Mutations at the interface of a nanobody with Endonuclease V

The target is Endonuclease V from Bacillota: MKGITAACFDVYYHEDYAKSCCVVFKKEEGEGVLSDYSVIVREVEEYIPGQFYKRELPCILNVFNKVKEDVDLLITDSFVWLNNGKKGLGAHLYKALNYKIPVIGVAKTHFKDAENYEEVYRGESHSPLYVSSVGIDLKTASEFIKNLDGENRIPWVLKLVDKLSRQ

The starting binder is a 120-residue nanobody: QVQLQESGGGLVQPGGSLRLSCAASGLTSDDDPMSWYRQAPGKERELVATTDSSGIFTQYADSVKGRFTISRDNAKNTVSLQMNSLKPEDTAVYYCNLKDAESDEQVDYWGQGTQVTVSS

In silico complex, binder last:
């Protein structure tokens, strides 16, 4: 998957707003950040257990709407699939963008109601990343995440977008 | 069953404006994205604009960026296309589209189309 332009997202929730961030990077021999984007979302949906995508999806859509690059791949801090074939955040994002851009979900913590994911180990960590996908083969998605730059469990671009959302 | 009905086409001079509307009925989901396509005589149908169910995300063909605006009114189940600064190249039949990517059949739904003609 060299030459891929990817966008990764993270959202941080404050008391009265959310900060939604996107880092656009290109995967060639190494990785280089092309751009980053941030938006403040003030009318954040209430959290609904079992429907947390209703809170986060609008935040991701708001920041992605600012992205000017032609993006080939999206990465979210989430599961794409939930139990019984239900859509997770990643599958909802894929649908919202009219099924045009593959989505990889990279969750850092196990979730008992998630399914159709692979465990990906990076660095010397004994804890995996939980990788899921839609619009791209799961083995291909897992290999892409495994080969992202960084010596630790979490790829550096995912650390970057998390850091930006918290600032 | 899903039905899409376009309206708002017509004849307009270069530089003019039109607003297209698409009424949707028979929807089984409240989260479907909707799109406008167009087809000029002898050409393939091309995407013009798309928006997600919330109306937050929008995407446009390069040829219409800055001139066209897609919007939707979920209370009325309509999606609209405001077309400003129209050019002769915009002459086409405009179609409303909804993809059914979740069923086993995976078929698209299309309206019958509305003609837009930009001529002096």
């Amino acid at each position: 998957m060299k030459g891929i332009t990817a966008a990764c997202f993270d959202v941080y929730y404050h008391e009265d707003y959310a900060k939604s961030c996107c880092v656009v990077f290109k995967k060639e021999e190494g990785e280089g950040v092309l751009s980053d984007y941030s938006v403040i979302v003030r009318e954040v949906e209430e959290y609904i257990p079992g429907q947390f995508y209703k809170r986060e999806l609008p935040c991701i859509l708001n920041v992605f709407n600012k992205v000017k690059e032609d993006v080939d791949l999206l990465i979210t801090d989430s599961f794409v699939w939930l139990n019984n074939g239900k859509k997770g955040l990643g599958a909802h994002l894929y649908k919202a963008l009219n099924y045009k851009i593959p989505v990889i979900g990279v969750a850092k913590t196990h979730f008992k109601d998630a399914e159709n994911y692979e465990e990906v180990y990076r660095g010397e960590s004994h804890s995996p990343l939980y990788v899921s996908s839609v619009g791209i083969d799961l083995k291909t998605a897992s290999e892409f995440i495994k080969n992202l730059d960084g010596e630790n469990r979490i790829p550096w671009v995912l650390k970057l977008v998390d850091k930006l959302s918290r600032q | 069953q899903v039905q899409l009905q376009e309206s708002g086409g017509g004849l307009v001079q270069p530089g003019g404006s039109l607003r297209l509307s698409c009424a949707a009925s028979g929807l089984t989901s409240d989260d479907d994205p909707m799109s406008w396509y167009r087809q000029a005589p002898g050409k393939e149908r091309e995407l013009v604009a798309t928006t997600d169910s919330s109306g937050i995300f929008t995407q446009y063909a390069d040829s219409v960026k800055g001139r066209f605006t897609i919007s939707r009114d979920n209370a009325k189940n309509t999606v609209s296309l405001q077309m400003n600064s129209l050019k002769p190249e915009d002459t086409a039949v405009y179609y409303c589209n909804l993809k059914d990517a979740e069923s086993d059949e995976q078929v698209d739904y299309w309206g019958q189309g509305t003609q837009v003609t930009v001529s002096s």

The site is largely helical. The binder's CDR2 lies against the target's Pro58, Leu61, Phe64, Asn65 and Leu97, while CDR1 and CDR3 meet the target's Lys87, Lys95, Asn98 and Tyr99. Residues are numbered sequentially along each chain, not by an antibody scheme. All structures and binding effects described here come from calculation rather than experiment. Each mutant is made from, and compared with, the baseline, the best design up to that point.

The mutant I56M/F57Y/K99F is predicted to diminish binding greatly. In the baseline, CDR2 residue Ile56 rests on the target's Pro58, Leu61 and Asn62, Phe57 on its Leu61, Phe64 and Leu97, and CDR3 residue Lys99 on its Asn98 and Tyr99. The mutant docks differently: Met56 has no stable partner, Tyr57 meets the target's Val33, Asp36 and Leu160, and Phe99 its Asp162, Lys163 and Arg166.

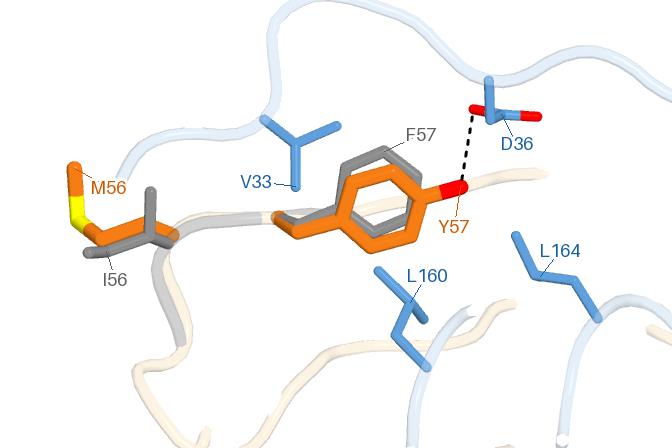
F57Y and I56M near target Val33, Asp36 and Leu160, with the old binder overlaid on the new pose; old side chains are gray, new ones orange and target residues blue. These views use one predicted model apiece and draw its polar contacts as dashes; some don't hold up in repeat predictions, and the text doesn't count them.

Combining S35D in CDR1 with I56Y is computed to be highly unfavorable. The binder's Ser35 hydrogen-bonds to the target's Asn98, and Ile56 adds a backbone hydrogen bond to the target's Asn65 to its packing. The mutant cannot be placed reliably, perhaps because a charge or a bulky ring fits these positions poorly.

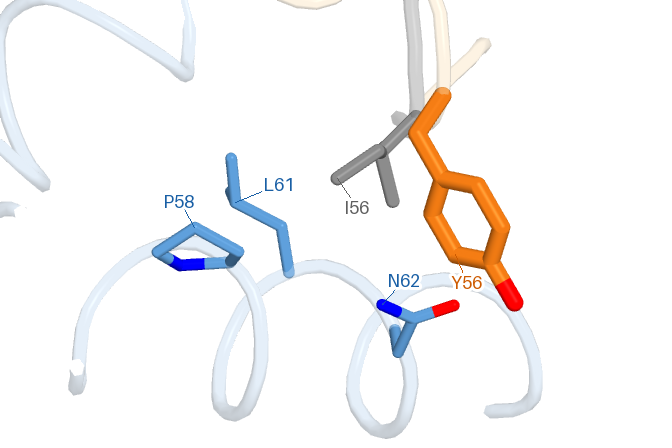
I56Y overlaid on the baseline pose beside target Pro58, Leu61 and Asn62.

S29F, in CDR1, is predicted to diminish binding sharply. Ser29 only grazes the target's Lys95, yet with phenylalanine there no dependable pose emerges. So marginal a contact does not explain the loss.

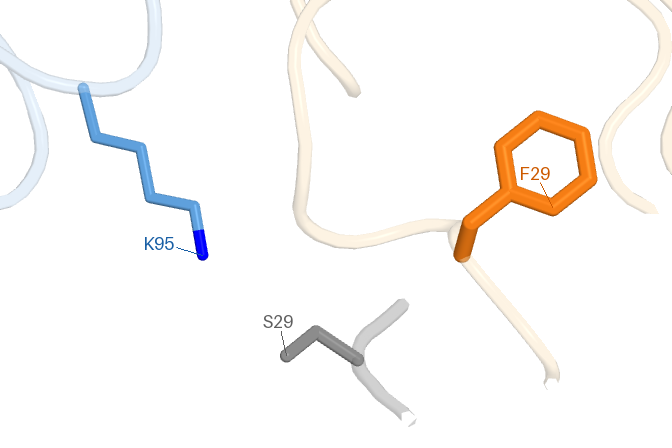
S29F overlaid on the baseline pose near target Lys95.

The CDR2 mutation S54R is computed to be strongly unfavorable. Ser54 makes only glancing contact with the target's Leu61, and the much longer, positively charged arginine leaves the docking uncertain. The contacts offer no clear cause.

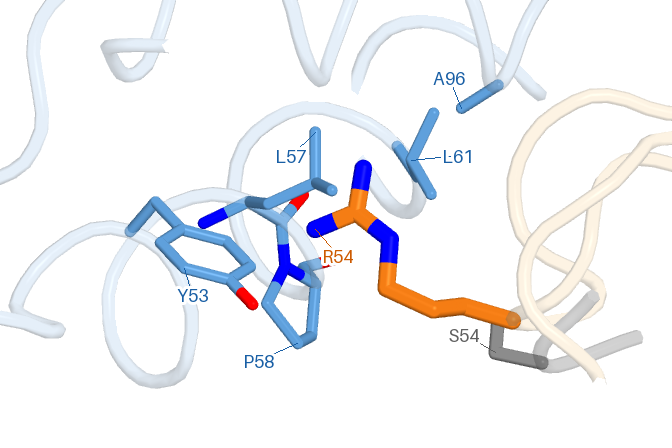
S54R overlaid on the baseline pose among target Tyr53, Leu57, Pro58 and Leu61.

Together, S35N, T50I and I56T are predicted to diminish binding severely. They alter the serine bonded to the target's Asn98, a CDR2 threonine that brushes the same residue, and the isoleucine against the target's Pro58 and Leu61. No trustworthy pose results. Threonine offers less nonpolar surface than isoleucine, but its effect cannot be separated from the others.

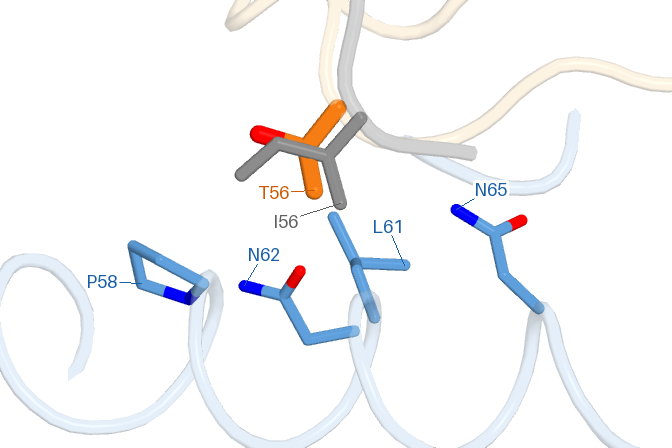
I56T with target Pro58, Leu61, Asn62 and Asn65.

The mutant S54R/F57W/Q106I is predicted to boost binding and becomes the baseline. Arg54 now forms a salt bridge with the target's Glu45. Trp57 keeps the contacts of phenylalanine with the target's Phe64 and Leu97, exchanging Leu61 for Asn65. In CDR3, Gln106 had no lasting partner, whereas Ile106 lies against the target's Tyr99. These gains apparently outweigh the loss of the salt bridges from binder Glu102 to target Lys87 and Lys95. Since S54R fares badly alone, its effect evidently depends on the accompanying mutations.

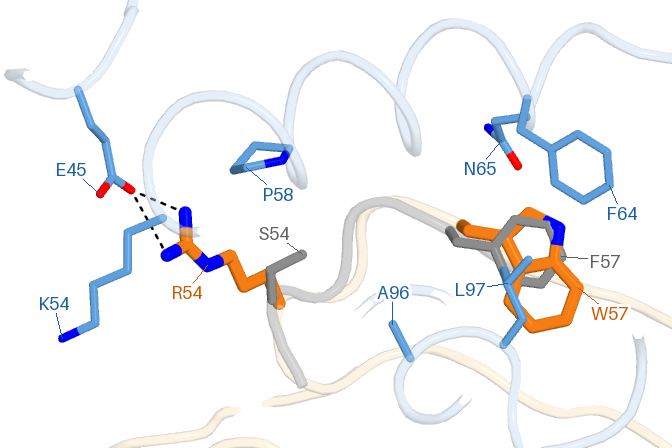
F57W and S54R with target Glu45, Pro58, Phe64, Asn65 and Leu97.

A mutant carrying D32L, S35N and I56F is computed to be very unfavorable. Leucine cannot keep the salt bridge from CDR1 residue Asp32 to the target's Lys95, asparagine changes the reach of the group bonded to the target's Asn98, and phenylalanine puts a rigid ring where Ile56 fitted. Any of these might account for the absence of a reliable pose.

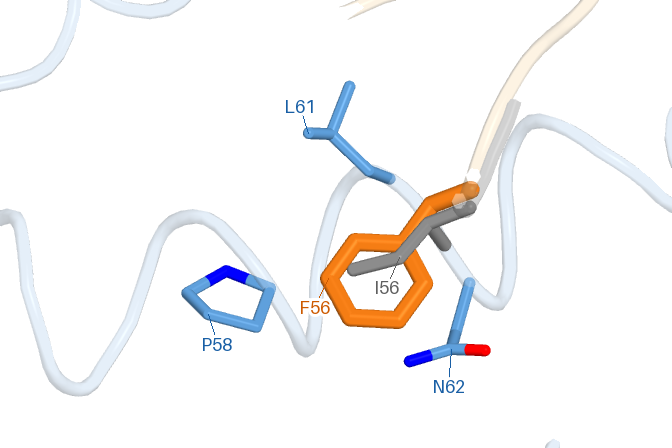
I56F beside target Pro58, Leu61 and Asn62.

Pairing G55E with the reversion W57F, both in CDR2, is predicted to diminish binding. Neither Gly55 nor Glu55 engages the target consistently, and Phe57 touches the same target residues as tryptophan, Phe64, Asn65 and Leu97. The binder's Asp52, however, loses contact with the target's Leu61. The smaller ring may cover less surface, or the loop may need the flexibility of glycine.

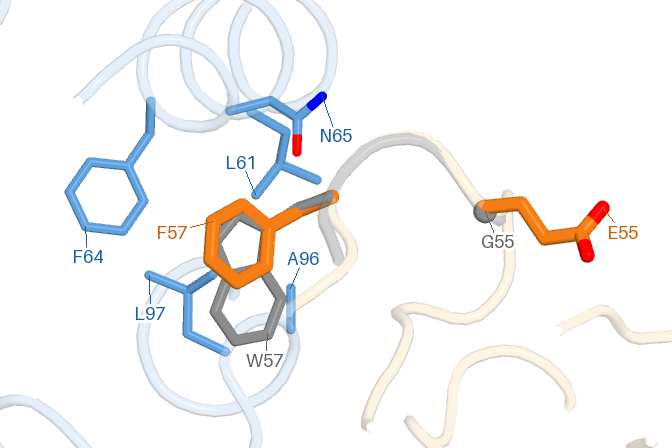
W57F and G55E with target Leu61, Phe64, Asn65 and Leu97.

On its own, W57H is computed to be markedly unfavorable. Tryptophan lies against the target's Phe64, Asn65 and Leu97, whereas the histidine mutant finds no convincing pose. A small, polar ring is probably a poor match for this mostly hydrophobic patch.

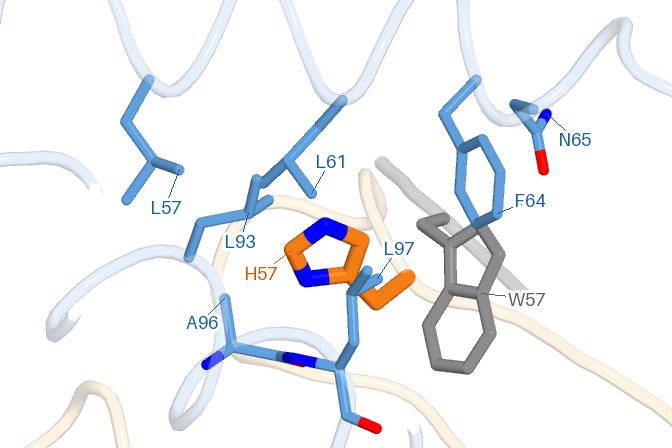
W57H overlaid on the baseline pose near target Leu61, Phe64, Asn65 and Leu97.

I106L is predicted to leave binding essentially unchanged, and Ile106 is retained. Both side chains rest on the target's Tyr99, which suggests that this ring accepts an aliphatic partner regardless of where it branches.

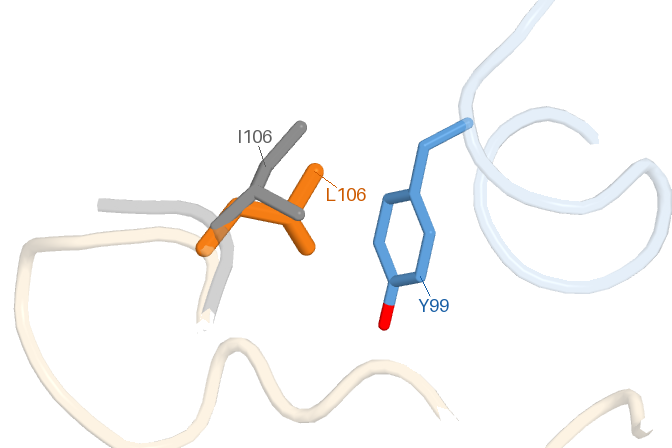
I106L against target Tyr99.

The double mutant I56R/K99R is predicted to diminish binding drastically, and its placement is uncertain. Arginine at binder position 56 brings a charge to the target's nonpolar Pro58 and Leu61. At position 99 it keeps the charge of lysine but presents a broader end to the target's Asn98 and Tyr99. The first seems the harsher change, though neither is tested alone.

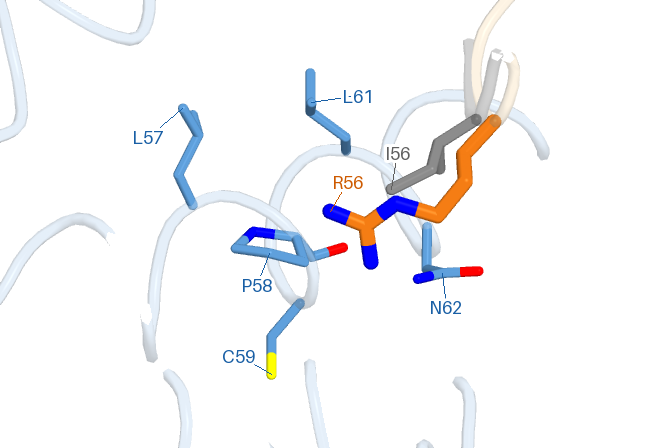
I56R overlaid on the baseline pose near target Leu57, Pro58, Leu61 and Asn62.

The charge-preserving combination D31E/D52E/R54K is computed to be unfavorable. In CDR1, Asp31 packs and forms a salt bridge with the target's Lys95, but the longer Glu31 instead contacts and hydrogen-bonds to the target's Tyr53. The binder's Glu52 still touches the target's Leu61 and Ala96, and the binder's Lys54 still pairs with Glu45. Although binder Trp57 regains target Leu61 and binder Glu102 again pairs with Lys95, these gains may not compensate for the lost Asp31 bridge.

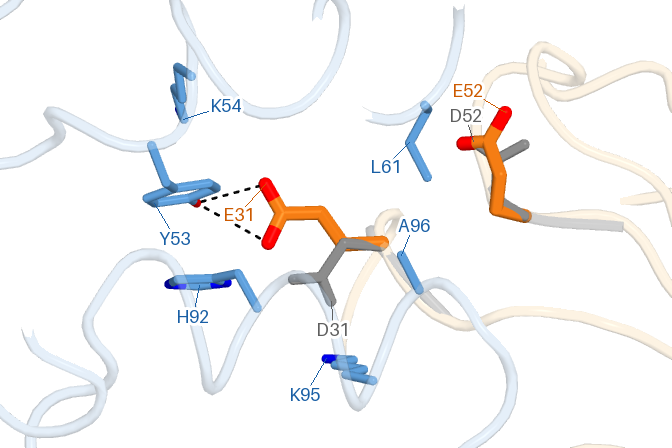
D31E and D52E with target Tyr53, Leu61, Lys95 and Ala96.

R54Y with I56L is predicted to diminish binding. Tyr54 gives up the salt bridge to the target's Glu45 for contact with its Leu57, Pro58 and Leu61. Leu56 keeps the target's Pro58 and Leu61 but loses Asn62 and the backbone hydrogen bond to Asn65. The added packing seems not to repay the missing polar interactions.

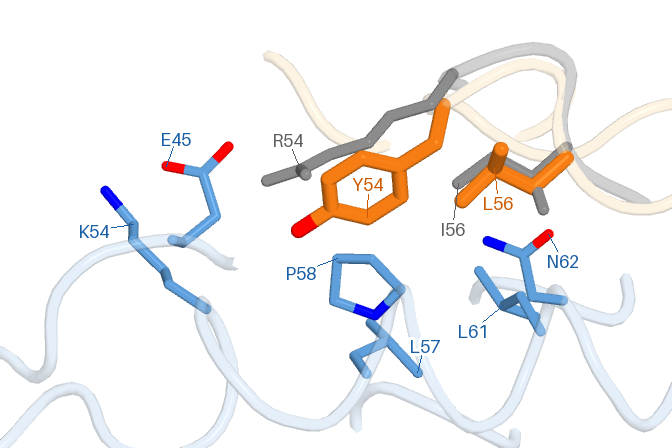
I56L and R54Y with target Glu45, Leu57, Pro58, Leu61 and Asn62.

Introducing S35Y and D100N is computed to be strongly unfavorable, with no reliable docking. Tyrosine is far larger than the serine bonded to the target's Asn98 and may crowd it. Asp100, in CDR3, has no regular partner in the baseline, although removing its charge beside a lysine-bearing site could also contribute.

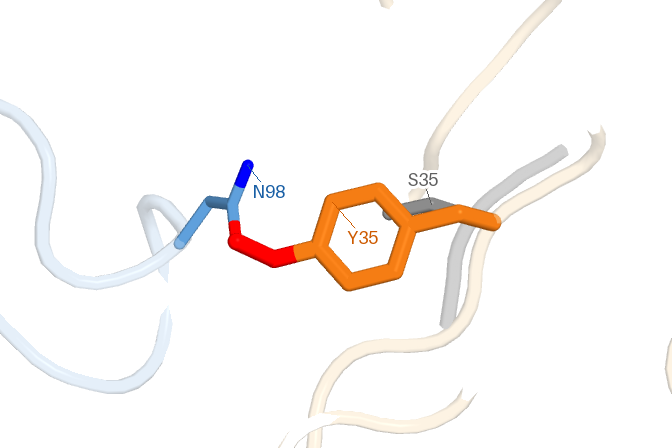
S35Y beside target Asn98.

A101D, in CDR3, is computed to be favorable and is carried forward. Ala101 merely rests on the target's Tyr99. Aspartate keeps that contact, adds a hydrogen bond to the tyrosine, and forms salt bridges with the target's Lys87 and Lys95, also packing against the latter. Elsewhere, binder Pro33 gains contact with target Tyr99, and Trp57 with target Leu61. This isolated mutation suggests that a carboxylate here complements the neighboring lysines well.

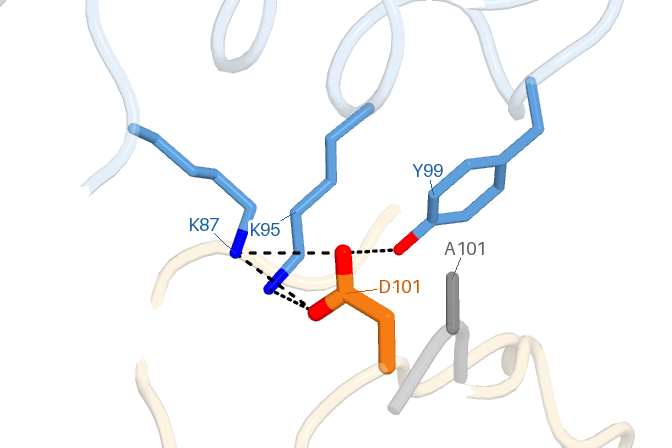
A101D with target Lys87, Lys95 and Tyr99.

The mutant S35L/W57I/K99L is predicted to diminish binding greatly and yields no credible pose. It removes the hydroxyl bonded to the target's Asn98, the ring spanning the target's Leu61, Phe64, Asn65 and Leu97, and the lysine alongside the target's Asn98 and Tyr99. Hydrophobic character alone appears to be no substitute for their shapes and polar groups.

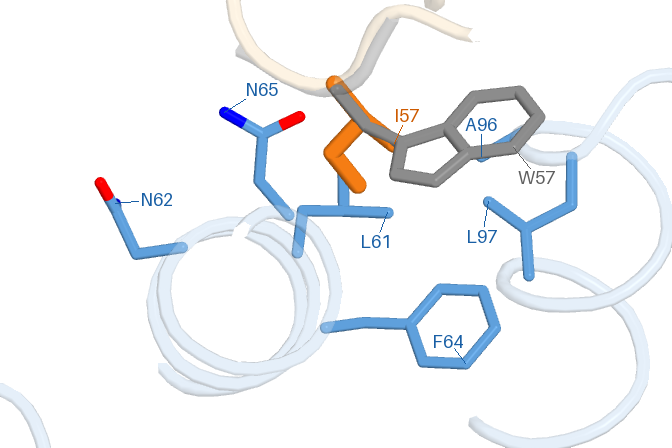
W57I overlaid on the baseline pose near target Leu61, Phe64, Asn65 and Leu97.

D32N together with S53Y is predicted to boost binding and is adopted. In CDR2, Ser53 had no steady partner, whereas the binder's Tyr53 lies on the target's Leu57 and Ala96. Asn32 loses the salt bridge to the target's Lys95 and only skims it, but binder Asp100 now pairs with that lysine. The binder's Pro33, Arg54 and Trp57 lose contact with the target's Tyr99, Pro58 and Leu61, respectively. New aromatic packing with a replacement ion pair plausibly explains the gain, though neither mutation is isolated.

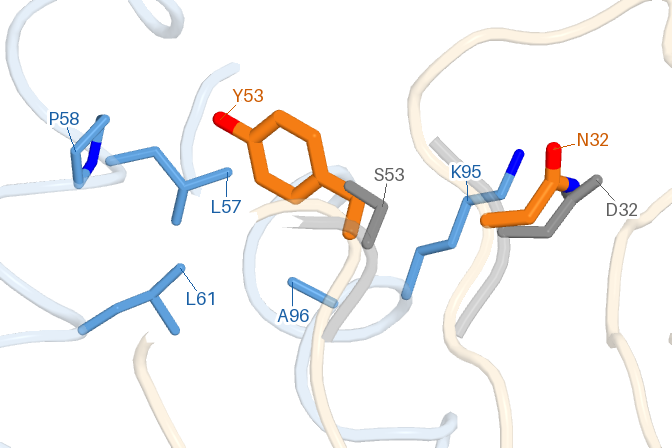
S53Y and D32N with target Leu57, Pro58, Leu61, Lys95 and Ala96.

This mutant is the best design overall. It carries D32N, S53Y, S54R, F57W, A101D and Q106I, has a confidently modelled interface, and is predicted to bind far better than the starting nanobody.

Its sequence is: QVQLQESGGGLVQPGGSLRLSCAASGLTSDDNPMSWYRQAPGKERELVATTDYRGIWTQYADSVKGRFTISRDNAKNTVSLQMNSLKPEDTAVYYCNLKDDESDEIVDYWGQGTQVTVSS

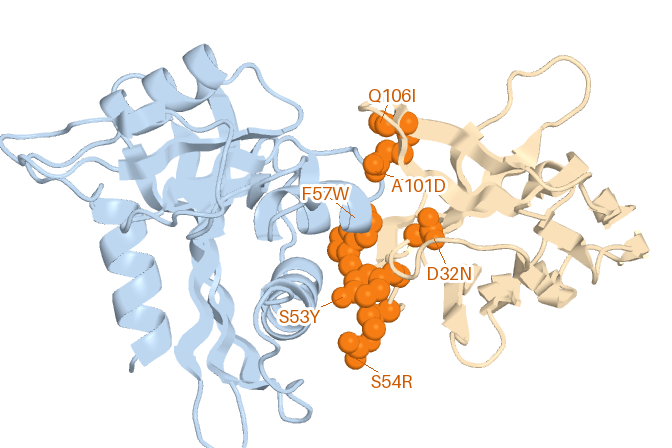
The final complex, with the target in pale blue, the binder in pale orange and side chains that differ from the start as orange spheres.

The predictions favor a binder whose CDR2 covers the target's hydrophobic helical surface. This means isoleucine at binder position 56 against Pro58 and Leu61, tryptophan at 57 against Phe64 and Leu97, and tyrosine at 53 against Leu57 and Ala96, with backbone hydrogen bonds from 56 and 58 to the target's Asn65. Arginine at 54 can reach the target's Glu45, but features in a favorable mutant only alongside F57W and Q106I.

On the other side of the site, the predictions favor acidic side chains facing the target's lysines: binder Asp31 and Asp100 for Lys95, and Asp101 for Lys87. The target's Tyr99 is served by binder Asp101, Lys99 and either isoleucine or leucine at 106.

The computed outcomes argue against histidine at binder position 57 and phenylalanine at 29. Every mutant replacing the binder's Ser35, Ile56 or Lys99 is also predicted to bind less well. These residues are changed only in combinations, so their individual importance is uncertain, but the predictions favor leaving them in place.